Client: The target is a bacterial aldehyde dehydrogenase domain-containing protein: MKYIFNPMTESITVDIDKLGDNPQQFTLEAGAIEEFKDGIADIIRDAIADKMLWANYPSDKNRDKRMKELHKLIEVTPDES

The starting nanobody, numbered sequentially, is: EVQLVESGGGLVQAGGSLRLSCAASGSTFDSLLRRWYRQAPGKQRELVASIMVVMPPTYVDSVKGRFTISRDNAENTLYLQMNSLKPEDTAVYYCWDFDSSSRRLSYWGQGTQVTVSS

Modelled complex:
């Protein structure tokens, strides 16, 4: 399980195609933090970061570096002791 | 623990300028996302500007071209330069900081009043 933060000022809807009858659709509102299973969380995290990078840096030669920094913001790790 | 203190508000004539500051104390040096919000009388608090890691700043449409958000990491200070002020910019302005690595995920300042007279 991972927590995902949407830092954008708009919501994002992610369609996750699954083996089976119905694809699942996840919406994460602007500024919201929600918990997802690791695989789903990774997909949503990457979708948020991709949308942000495409909106601002469509031909980014530093994409991997920016992606790594954005993951730090988007993937929240609550302090657990 | 993080404490945010806004300053620089006041009374100004329409067309004038103000520069708001937000001094952060505690462990906000590595903050990845910082914002300014405002709340006018009888209205909901609204986002004004955001500055975040590796991204250009963003603004609400009503302030684009007039307001500039910036930060000074050495001083742990967030700024909002407000030019060409209008009466509709009258509000209490709040600094906001997000810290994804702590138990407290967000911190608010106490606010500073900005009043723009016609």
């Amino acid at each position: 399980m991972k927590y995902i933060f949407n830092p954008m000022t708009e919501s994002i809807t992610v369609d996750i195609d699954k083996l089976g009858d119905n694809p699942q659709q996840f919406t994460l509102e602007a500024g919201a933090i929600e918990e997802f299973k690791d695989g789903i969380a990774d997909i949503i995290r990457d979708a948020i970061a991709d949308k942000m990078l495409w909106a601002n840096y469509p031909s980014d030669k530093n994409r991997d570096k920016r992606m790594k920094e954005l993951h730090k913001l988007i993937e929240v790790t609550p302090d657990e002791s | 623990e993080v404490q945010l203190v806004e300053s620089g508000g006041g009374l100004v004539q329409a067309g004038g300028s103000l520069r708001l500051s937000c001094a952060a104390s505690g462990s906000t040096f590595d903050s990845l996302l910082r914002r300014w919000y405002r709340q006018a009388p009888g209205k909901q608090r609204e986002l004004v500007a955001s500055i975040m890691v590796v991204m250009p700043p963003t603004y609400v449409d009503s302030v684009k071209g007039r307001f500039t958000i910036s930060r000074d990491n050495a001083e742990n200070t967030l700024y909002l330069q407000m030019n060409s002020l209008k009466p509709e910019d009258t509000a209490v302005y709040y600094c906001w900081d997000f810290d994804s690595s702590s138990r407290r995920l967000s911190y608010w300042g106490q606010g500073t009043q900005v009043t723009v007279s016609s």

Consultant: All structures and binding effects here are model predictions, and experiments might show something different.

Client: What do p.Arg35Thr in the binder's CDR1 and p.Phe98Trp in CDR3 do?

Consultant: They are predicted to diminish binding. In the starting design, our reference, Arg35 hydrogen-bonds to the backbone of target Pro7, and Phe98 rests against target Phe5, Ile33 and Leu73. The variant has no reliable pose, but threonine may be too short for that bond, or tryptophan too bulky.

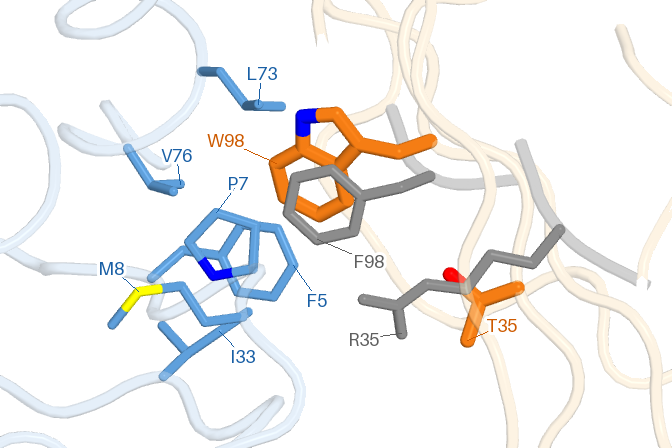
Binder p.Phe98Trp and p.Arg35Thr, old side chains gray and new ones orange, with target Phe5, Pro7 and Leu73 in blue. In every panel, a dashed line is a polar contact in that particular model; the description keeps to bonds found in a majority of the models.

Client: What about p.Leu32Phe, p.Met52His and p.Ser100Gly, one in each CDR?

Consultant: This variant is expected to be a weaker binder. In the reference, Leu32 meets target Lys72 and Leu73, binder Met52 meets target Met52 and Leu73, and Ser100 touches target Val76. The new contacts are uncertain, though polar histidine may suit that greasy patch poorly.

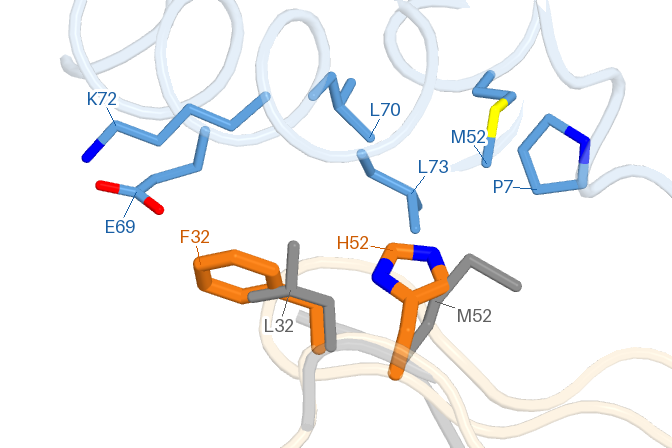
Binder p.Met52His and p.Leu32Phe with target Met52, Lys72 and Leu73.

Client: And p.Leu32Phe with p.Arg35Thr and p.Ser100Leu?

Consultant: The combination is predicted to diminish binding, and its placement is unclear. Losing arginine's bond to target Pro7 or crowding target Lys72 could matter, but neither recurring replacement is tested alone.

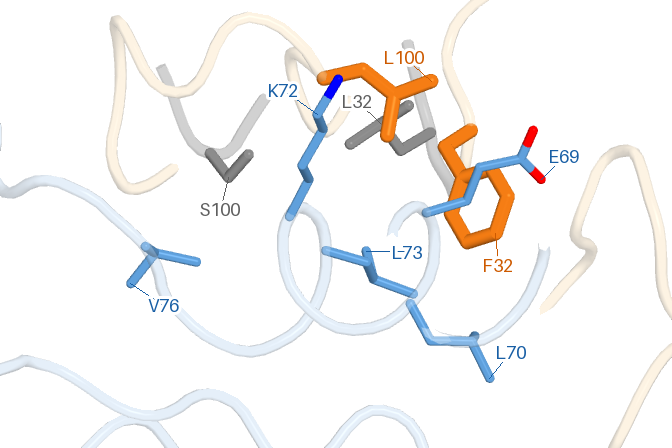
Binder p.Leu32Phe and p.Ser100Leu with target Lys72, Leu73 and Val76.

Client: How do p.Ser100Pro, p.Ser101Gln and p.Ser106Gln in CDR3 fare?

Consultant: They are predicted to boost binding, and this variant becomes the reference. Pro100 keeps the contact with target Val76 and adds a backbone-to-backbone hydrogen bond with target Thr77. Gln101 only grazes target Thr77 and Asp79, while position 106 still makes no lasting contact. Proline restricts the backbone and may hold the loop in a suitable shape, although the three share the credit.

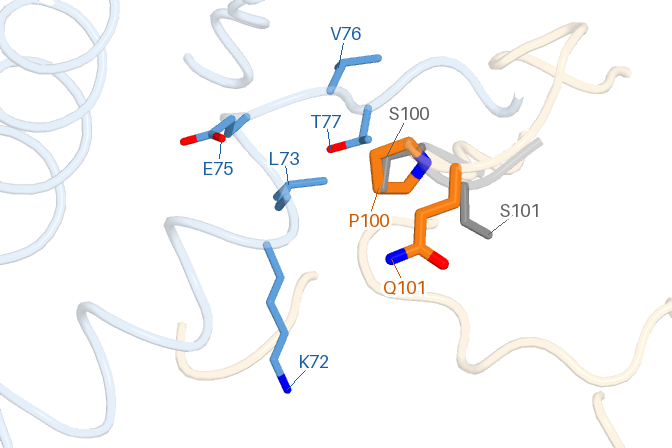
Binder p.Ser100Pro and p.Ser101Gln with target Val76 and Thr77.

Client: What happens with p.Val53Ala and p.Val54Ile in CDR2, plus p.Phe98Thr?

Consultant: The variant is expected to be a much weaker binder. Reference Val53 touches target Glu69, while Val54 lies against target Arg66, Glu69 and Leu70, its backbone hydrogen-bonding to target Tyr57 and Arg66. No dependable pose emerges. Reshaping this fit along the helix could be costly, as could removing the Phe98 ring.

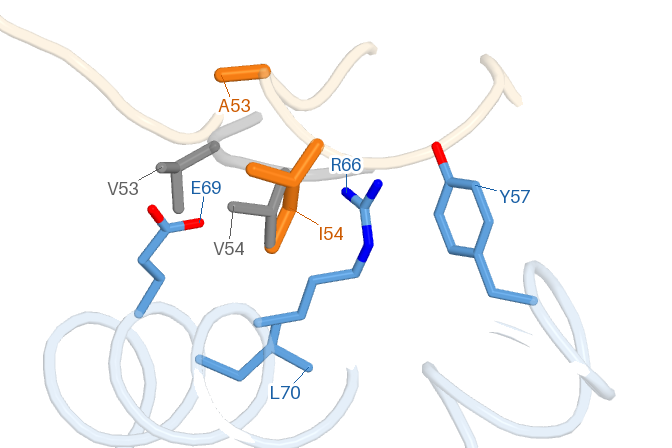
Binder p.Val54Ile and p.Val53Ala with target Arg66, Glu69 and Leu70.

Client: And p.Pro56Phe with p.Pro100Arg?

Consultant: These are predicted to diminish binding sharply. In the reference, CDR2's Pro56 sits against target Asn56 and Tyr57, and Pro100 against target Val76. The variant cannot be placed reliably, but exchanging both prolines for large residues may loosen two loops at once.

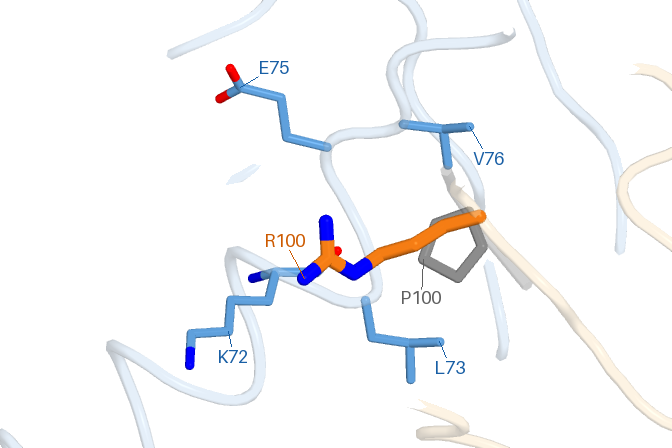
Binder p.Pro100Arg with target Lys72, Glu75 and Val76.

Client: What of p.Met55Leu in CDR2 and p.Arg103Asn in CDR3?

Consultant: This variant is expected to be a weaker binder. Leu55 retains methionine's contacts with target Met52, Asn56 and Leu70 and adds target Tyr57. Asn103 settles against target Asp79, which arginine only brushed. These contacts don't explain the loss, though methionine's flexibility or arginine's charge near an acidic residue might matter.

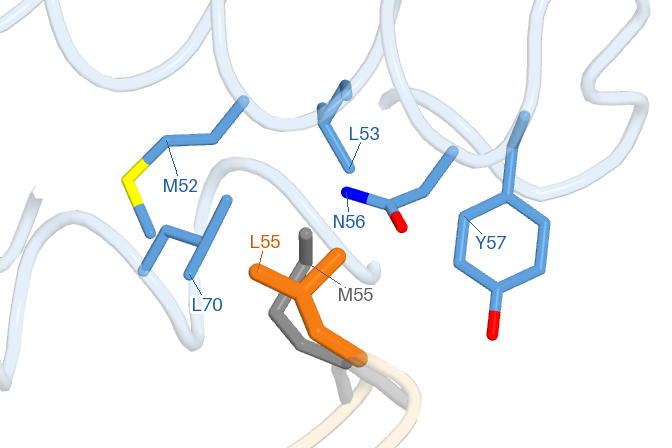
Binder p.Met55Leu with target Met52, Asn56, Tyr57 and Leu70.

Client: How about p.Pro56Ile and p.Gln101Asn?

Consultant: They are predicted to diminish binding greatly, leaving the pose unresolved. Gln101 hardly engages the target, so I suspect the loss of the Pro56 ring beside target Asn56 and Tyr57, though the effects cannot be separated.

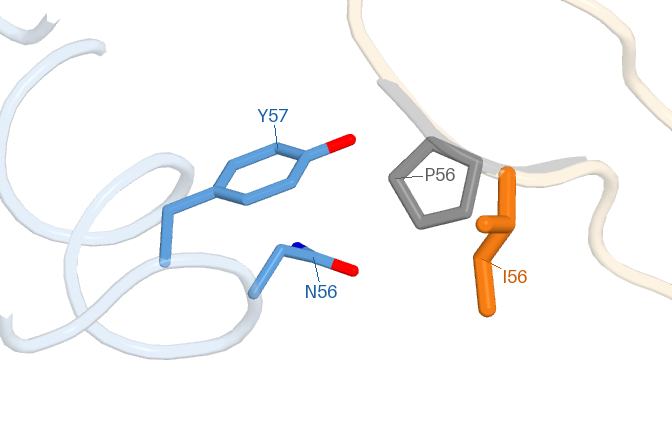
Binder p.Pro56Ile with target Asn56 and Tyr57.

Client: What about p.Val53Asn, p.Met55Ala and p.Pro56Tyr, all in CDR2?

Consultant: The result is expected to be a far weaker binder. Its contacts are uncertain, but alanine probably cannot match the reach of Met55 toward target Met52 and Leu70. Meanwhile, position 53 turns polar and position 56 again loses its proline.

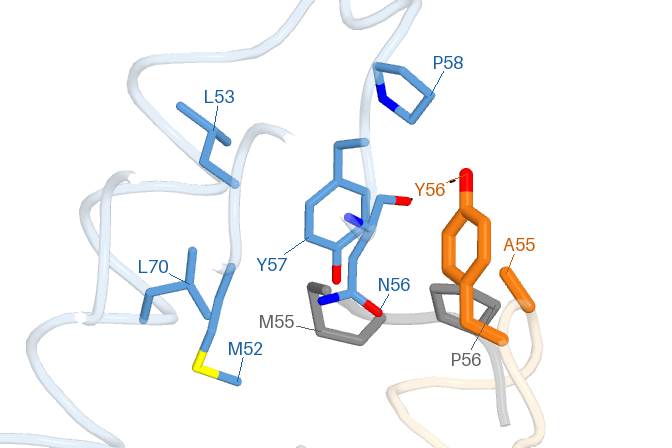
Binder p.Pro56Tyr and p.Met55Ala with target Met52, Asn56, Tyr57 and Leu70.

Client: And p.Leu33Gly, p.Val54Gly and p.Leu105His?

Consultant: Together they are predicted to diminish binding severely. In the reference, Leu33 covers target Phe5 and Leu73, Val54 meets the helix, and Leu105 touches target Val76. There is no trustworthy new pose, but all three CDRs lose hydrophobic surface, and the glycines may add unwanted flexibility.

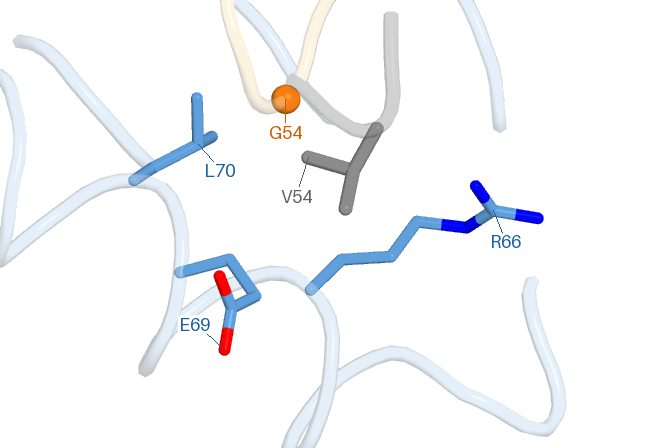
Binder p.Val54Gly, laid onto the reference pose, with target Arg66, Glu69 and Leu70.

Client: What do p.Val53Asn, p.Met55Ile and p.Pro100Ile give?

Consultant: That variant is expected to be a much weaker binder, with no clear placement. Isoleucine branches near the backbone, so it may reproduce neither methionine's fit against target Leu70 nor proline's shaping of the loop beside target Val76.

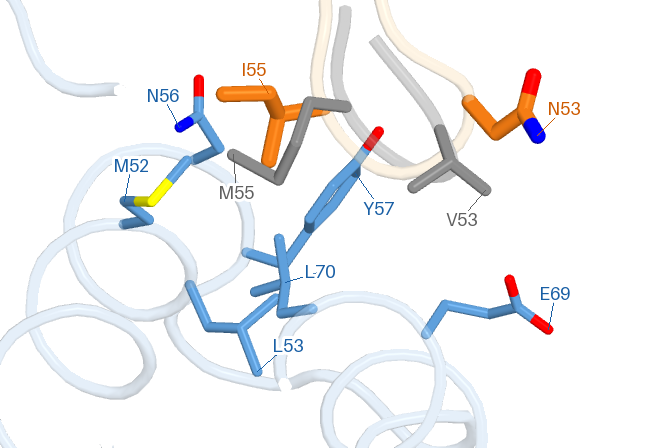
Binder p.Met55Ile and p.Val53Asn with target Met52, Glu69 and Leu70.

Client: How do p.Val54Ala and p.Pro57Ile in CDR2 compare?

Consultant: They are predicted to boost binding, and both enter the reference. Ala54 keeps the backbone bond to target Arg66 and contacts with target Arg66 and Leu70, but loses target Tyr57 and Glu69. Binder Met52 now reaches target Pro7, and Val53 reaches target Leu73. Position 57 has no steady contact before or after. The loop may settle differently, through either replacement.

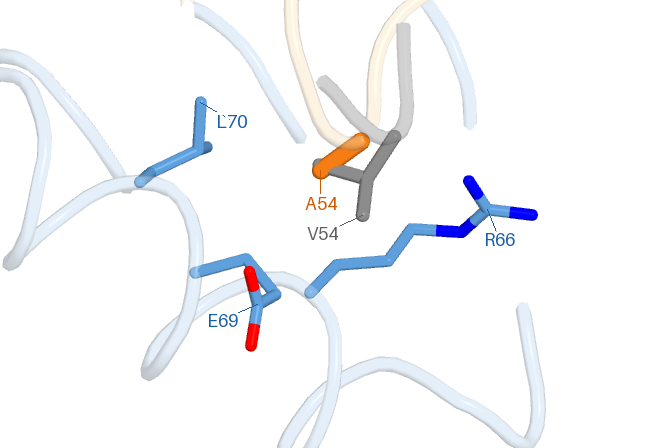
Binder p.Val54Ala with target Arg66, Glu69 and Leu70.

Client: What about p.Met52Trp, p.Pro56Ala and p.Arg103Tyr?

Consultant: This variant is expected to be a far weaker binder. Binder Met52 fits among target Pro7, Met52 and Leu73, where tryptophan may be too large. The Pro56 ring also goes, as does the charge of Arg103 near target Asp79. Without a reliable pose, the cause stays open.

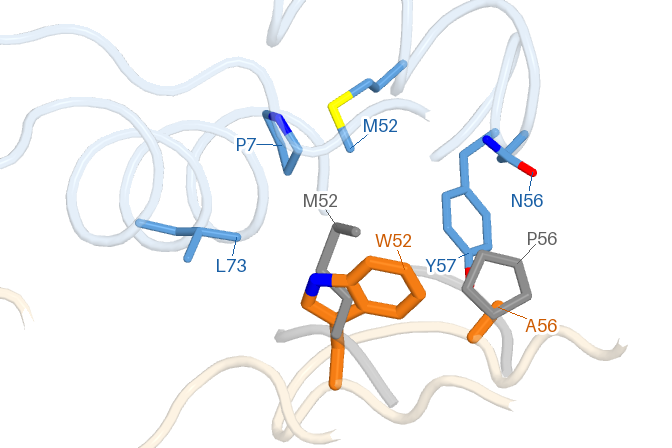
Binder p.Met52Trp and p.Pro56Ala, laid onto the reference pose, with target Pro7, Met52, Asn56 and Tyr57.

Client: And p.Val53Pro, p.Phe98Tyr and p.Pro100Asn?

Consultant: They are predicted to diminish binding markedly. Reference Phe98 nestles among target Phe5, Ile33, Leu73 and Val76, nonpolar side chains that offer a tyrosine hydroxyl no partner. Adding one proline and removing another might also distort the loops, although the new geometry is uncertain.

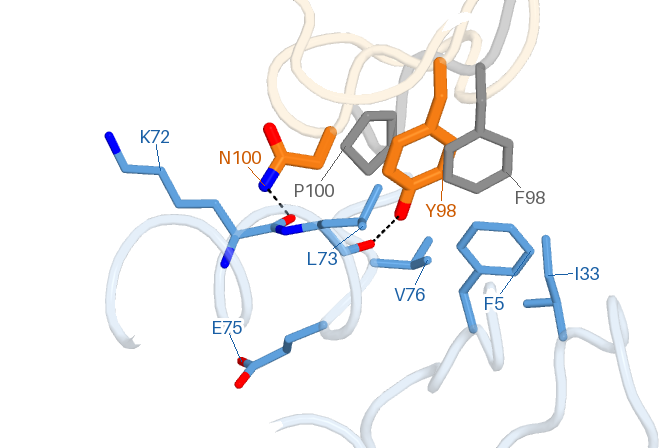
Binder p.Pro100Asn and p.Phe98Tyr with target Phe5, Ile33, Leu73 and Val76.

Client: What follows from p.Ala54Lys and p.Pro100His?

Consultant: The variant is expected to be a much weaker binder and lacks a convincing pose. Lysine would put a long, positive side chain where alanine meets the positive target Arg66, and histidine gives up proline's constraint near target Val76.

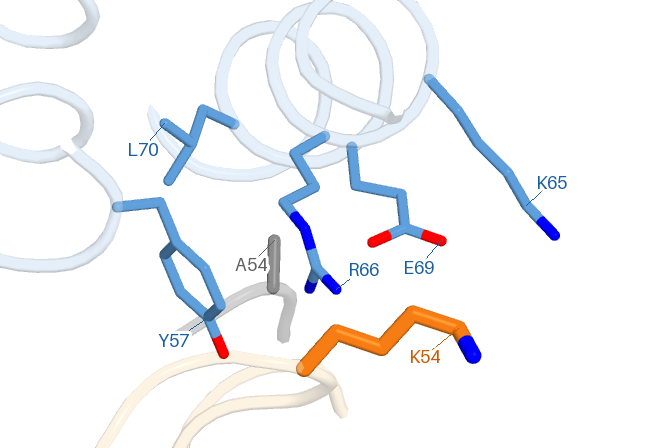
Binder p.Ala54Lys with target Lys65, Arg66, Glu69 and Leu70.

Client: How about p.Val53Phe, p.Phe98Tyr and p.Leu105Gly?

Consultant: These are predicted to diminish binding steeply. The new interface is unresolved, but glycine removes the side chain that lies on target Val76 and Pro78. Tyrosine again brings a hydroxyl to a hydrophobic patch, and Phe53 may crowd target Glu69 and Leu73.

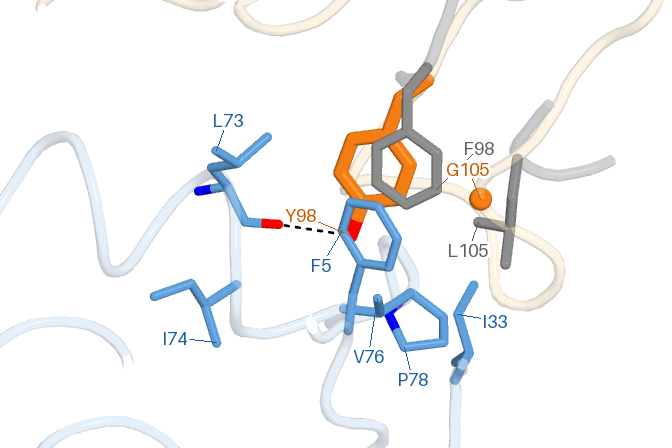
Binder p.Phe98Tyr and p.Leu105Gly with target Phe5, Ile33, Val76 and Pro78.

Client: What do p.Phe29Ser and p.Ser31Phe in CDR1 do alongside p.Ala54Val?

Consultant: This variant is expected to be a stronger binder and becomes the reference. Restored Val54 regains target Glu69 and the backbone bond to target Tyr57, while Val53 loses target Leu73. Positions 29 and 31 make no steady contact in either form. Since both directions of the valine and alanine exchange accompany gains, the other replacements may be contributing in ways the contacts don't show.

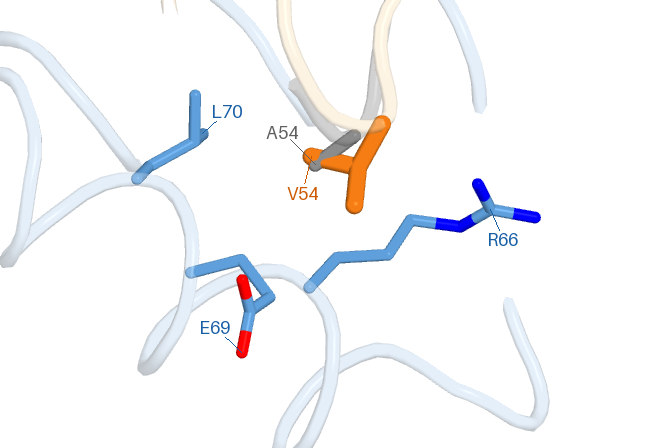
Binder p.Ala54Val with target Arg66, Glu69 and Leu70.

Client: And p.Phe98Lys with p.Ser102Arg in CDR3?

Consultant: The pair is predicted to diminish binding greatly. Lys98 keeps target Phe5 but loses target Ile33, Leu73 and Val76. Arg102 loses the backbone-to-backbone hydrogen bond that Ser102 makes with target Asp79. A charged chain is probably a poor substitute for the aromatic ring, and arginine forms no lasting salt bridge in return.

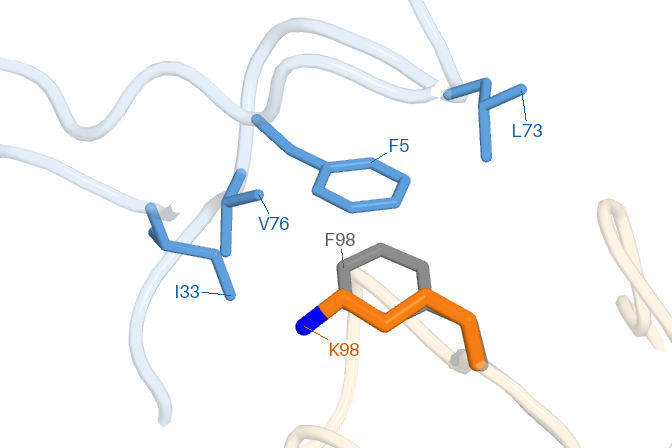
Binder p.Phe98Lys with target Phe5, Ile33, Leu73 and Val76.

Client: What about p.Pro100Val and p.Leu105Phe?

Consultant: That variant is expected to be a far weaker binder. Val100 keeps proline's contacts and adds target Leu73, while Phe105 keeps leucine's and adds target Ile33. The backbone bond to target Asp79 shifts from Ser102 to Gln101. The added contacts don't account for the outcome; lost rigidity or a strained loop might.

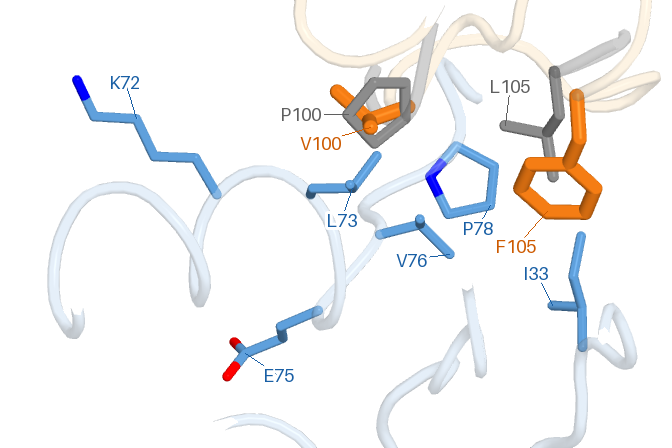
Binder p.Pro100Val and p.Leu105Phe with target Ile33, Leu73, Val76 and Pro78.

Client: Which design is best overall?

Consultant: The one carrying p.Phe29Ser, p.Ser31Phe, p.Pro57Ile, p.Ser100Pro, p.Ser101Gln and p.Ser106Gln. It is expected to be a much stronger binder than the starting nanobody, and its interface is confidently modelled.

Its sequence is: EVQLVESGGGLVQAGGSLRLSCAASGSTSDFLLRRWYRQAPGKQRELVASIMVVMPITYVDSVKGRFTISRDNAENTLYLQMNSLKPEDTAVYYCWDFDPQSRRLQYWGQGTQVTVSS

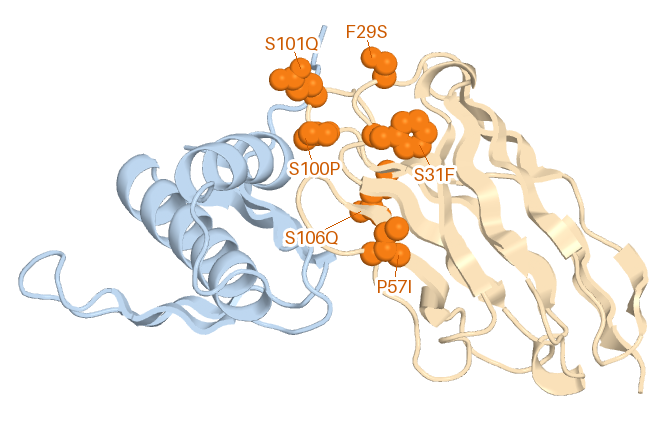
The final complex, target pale blue and binder pale orange, with side chains that differ from the start as orange spheres.

Client: So what does this target want from a binder?

Consultant: The predictions favor hydrophobic packing supported by backbone hydrogen bonds. Binder Leu33, Met52 and Phe98 gather around target Leu73, with an unsubstituted phenyl ring preferred at 98, while the long Arg35 reaches the backbone of target Pro7. In CDR2, they favor Val53, a small valine or alanine at 54 against target Arg66 and Leu70, flexible Met55, and Pro56 beside target Tyr57. In CDR3, Pro100 and Ser102 pair with the backbone of target Thr77 and Asp79, and Leu105 covers target Val76 and Pro78.

They argue against replacing Pro56 or Pro100, making position 98 polar, enlarging the CDR2 contact residues, or trimming hydrophobic contacts to glycine. Every variant combines replacements, so these preferences remain inferences, and extra contacts alone do not ensure better predicted binding.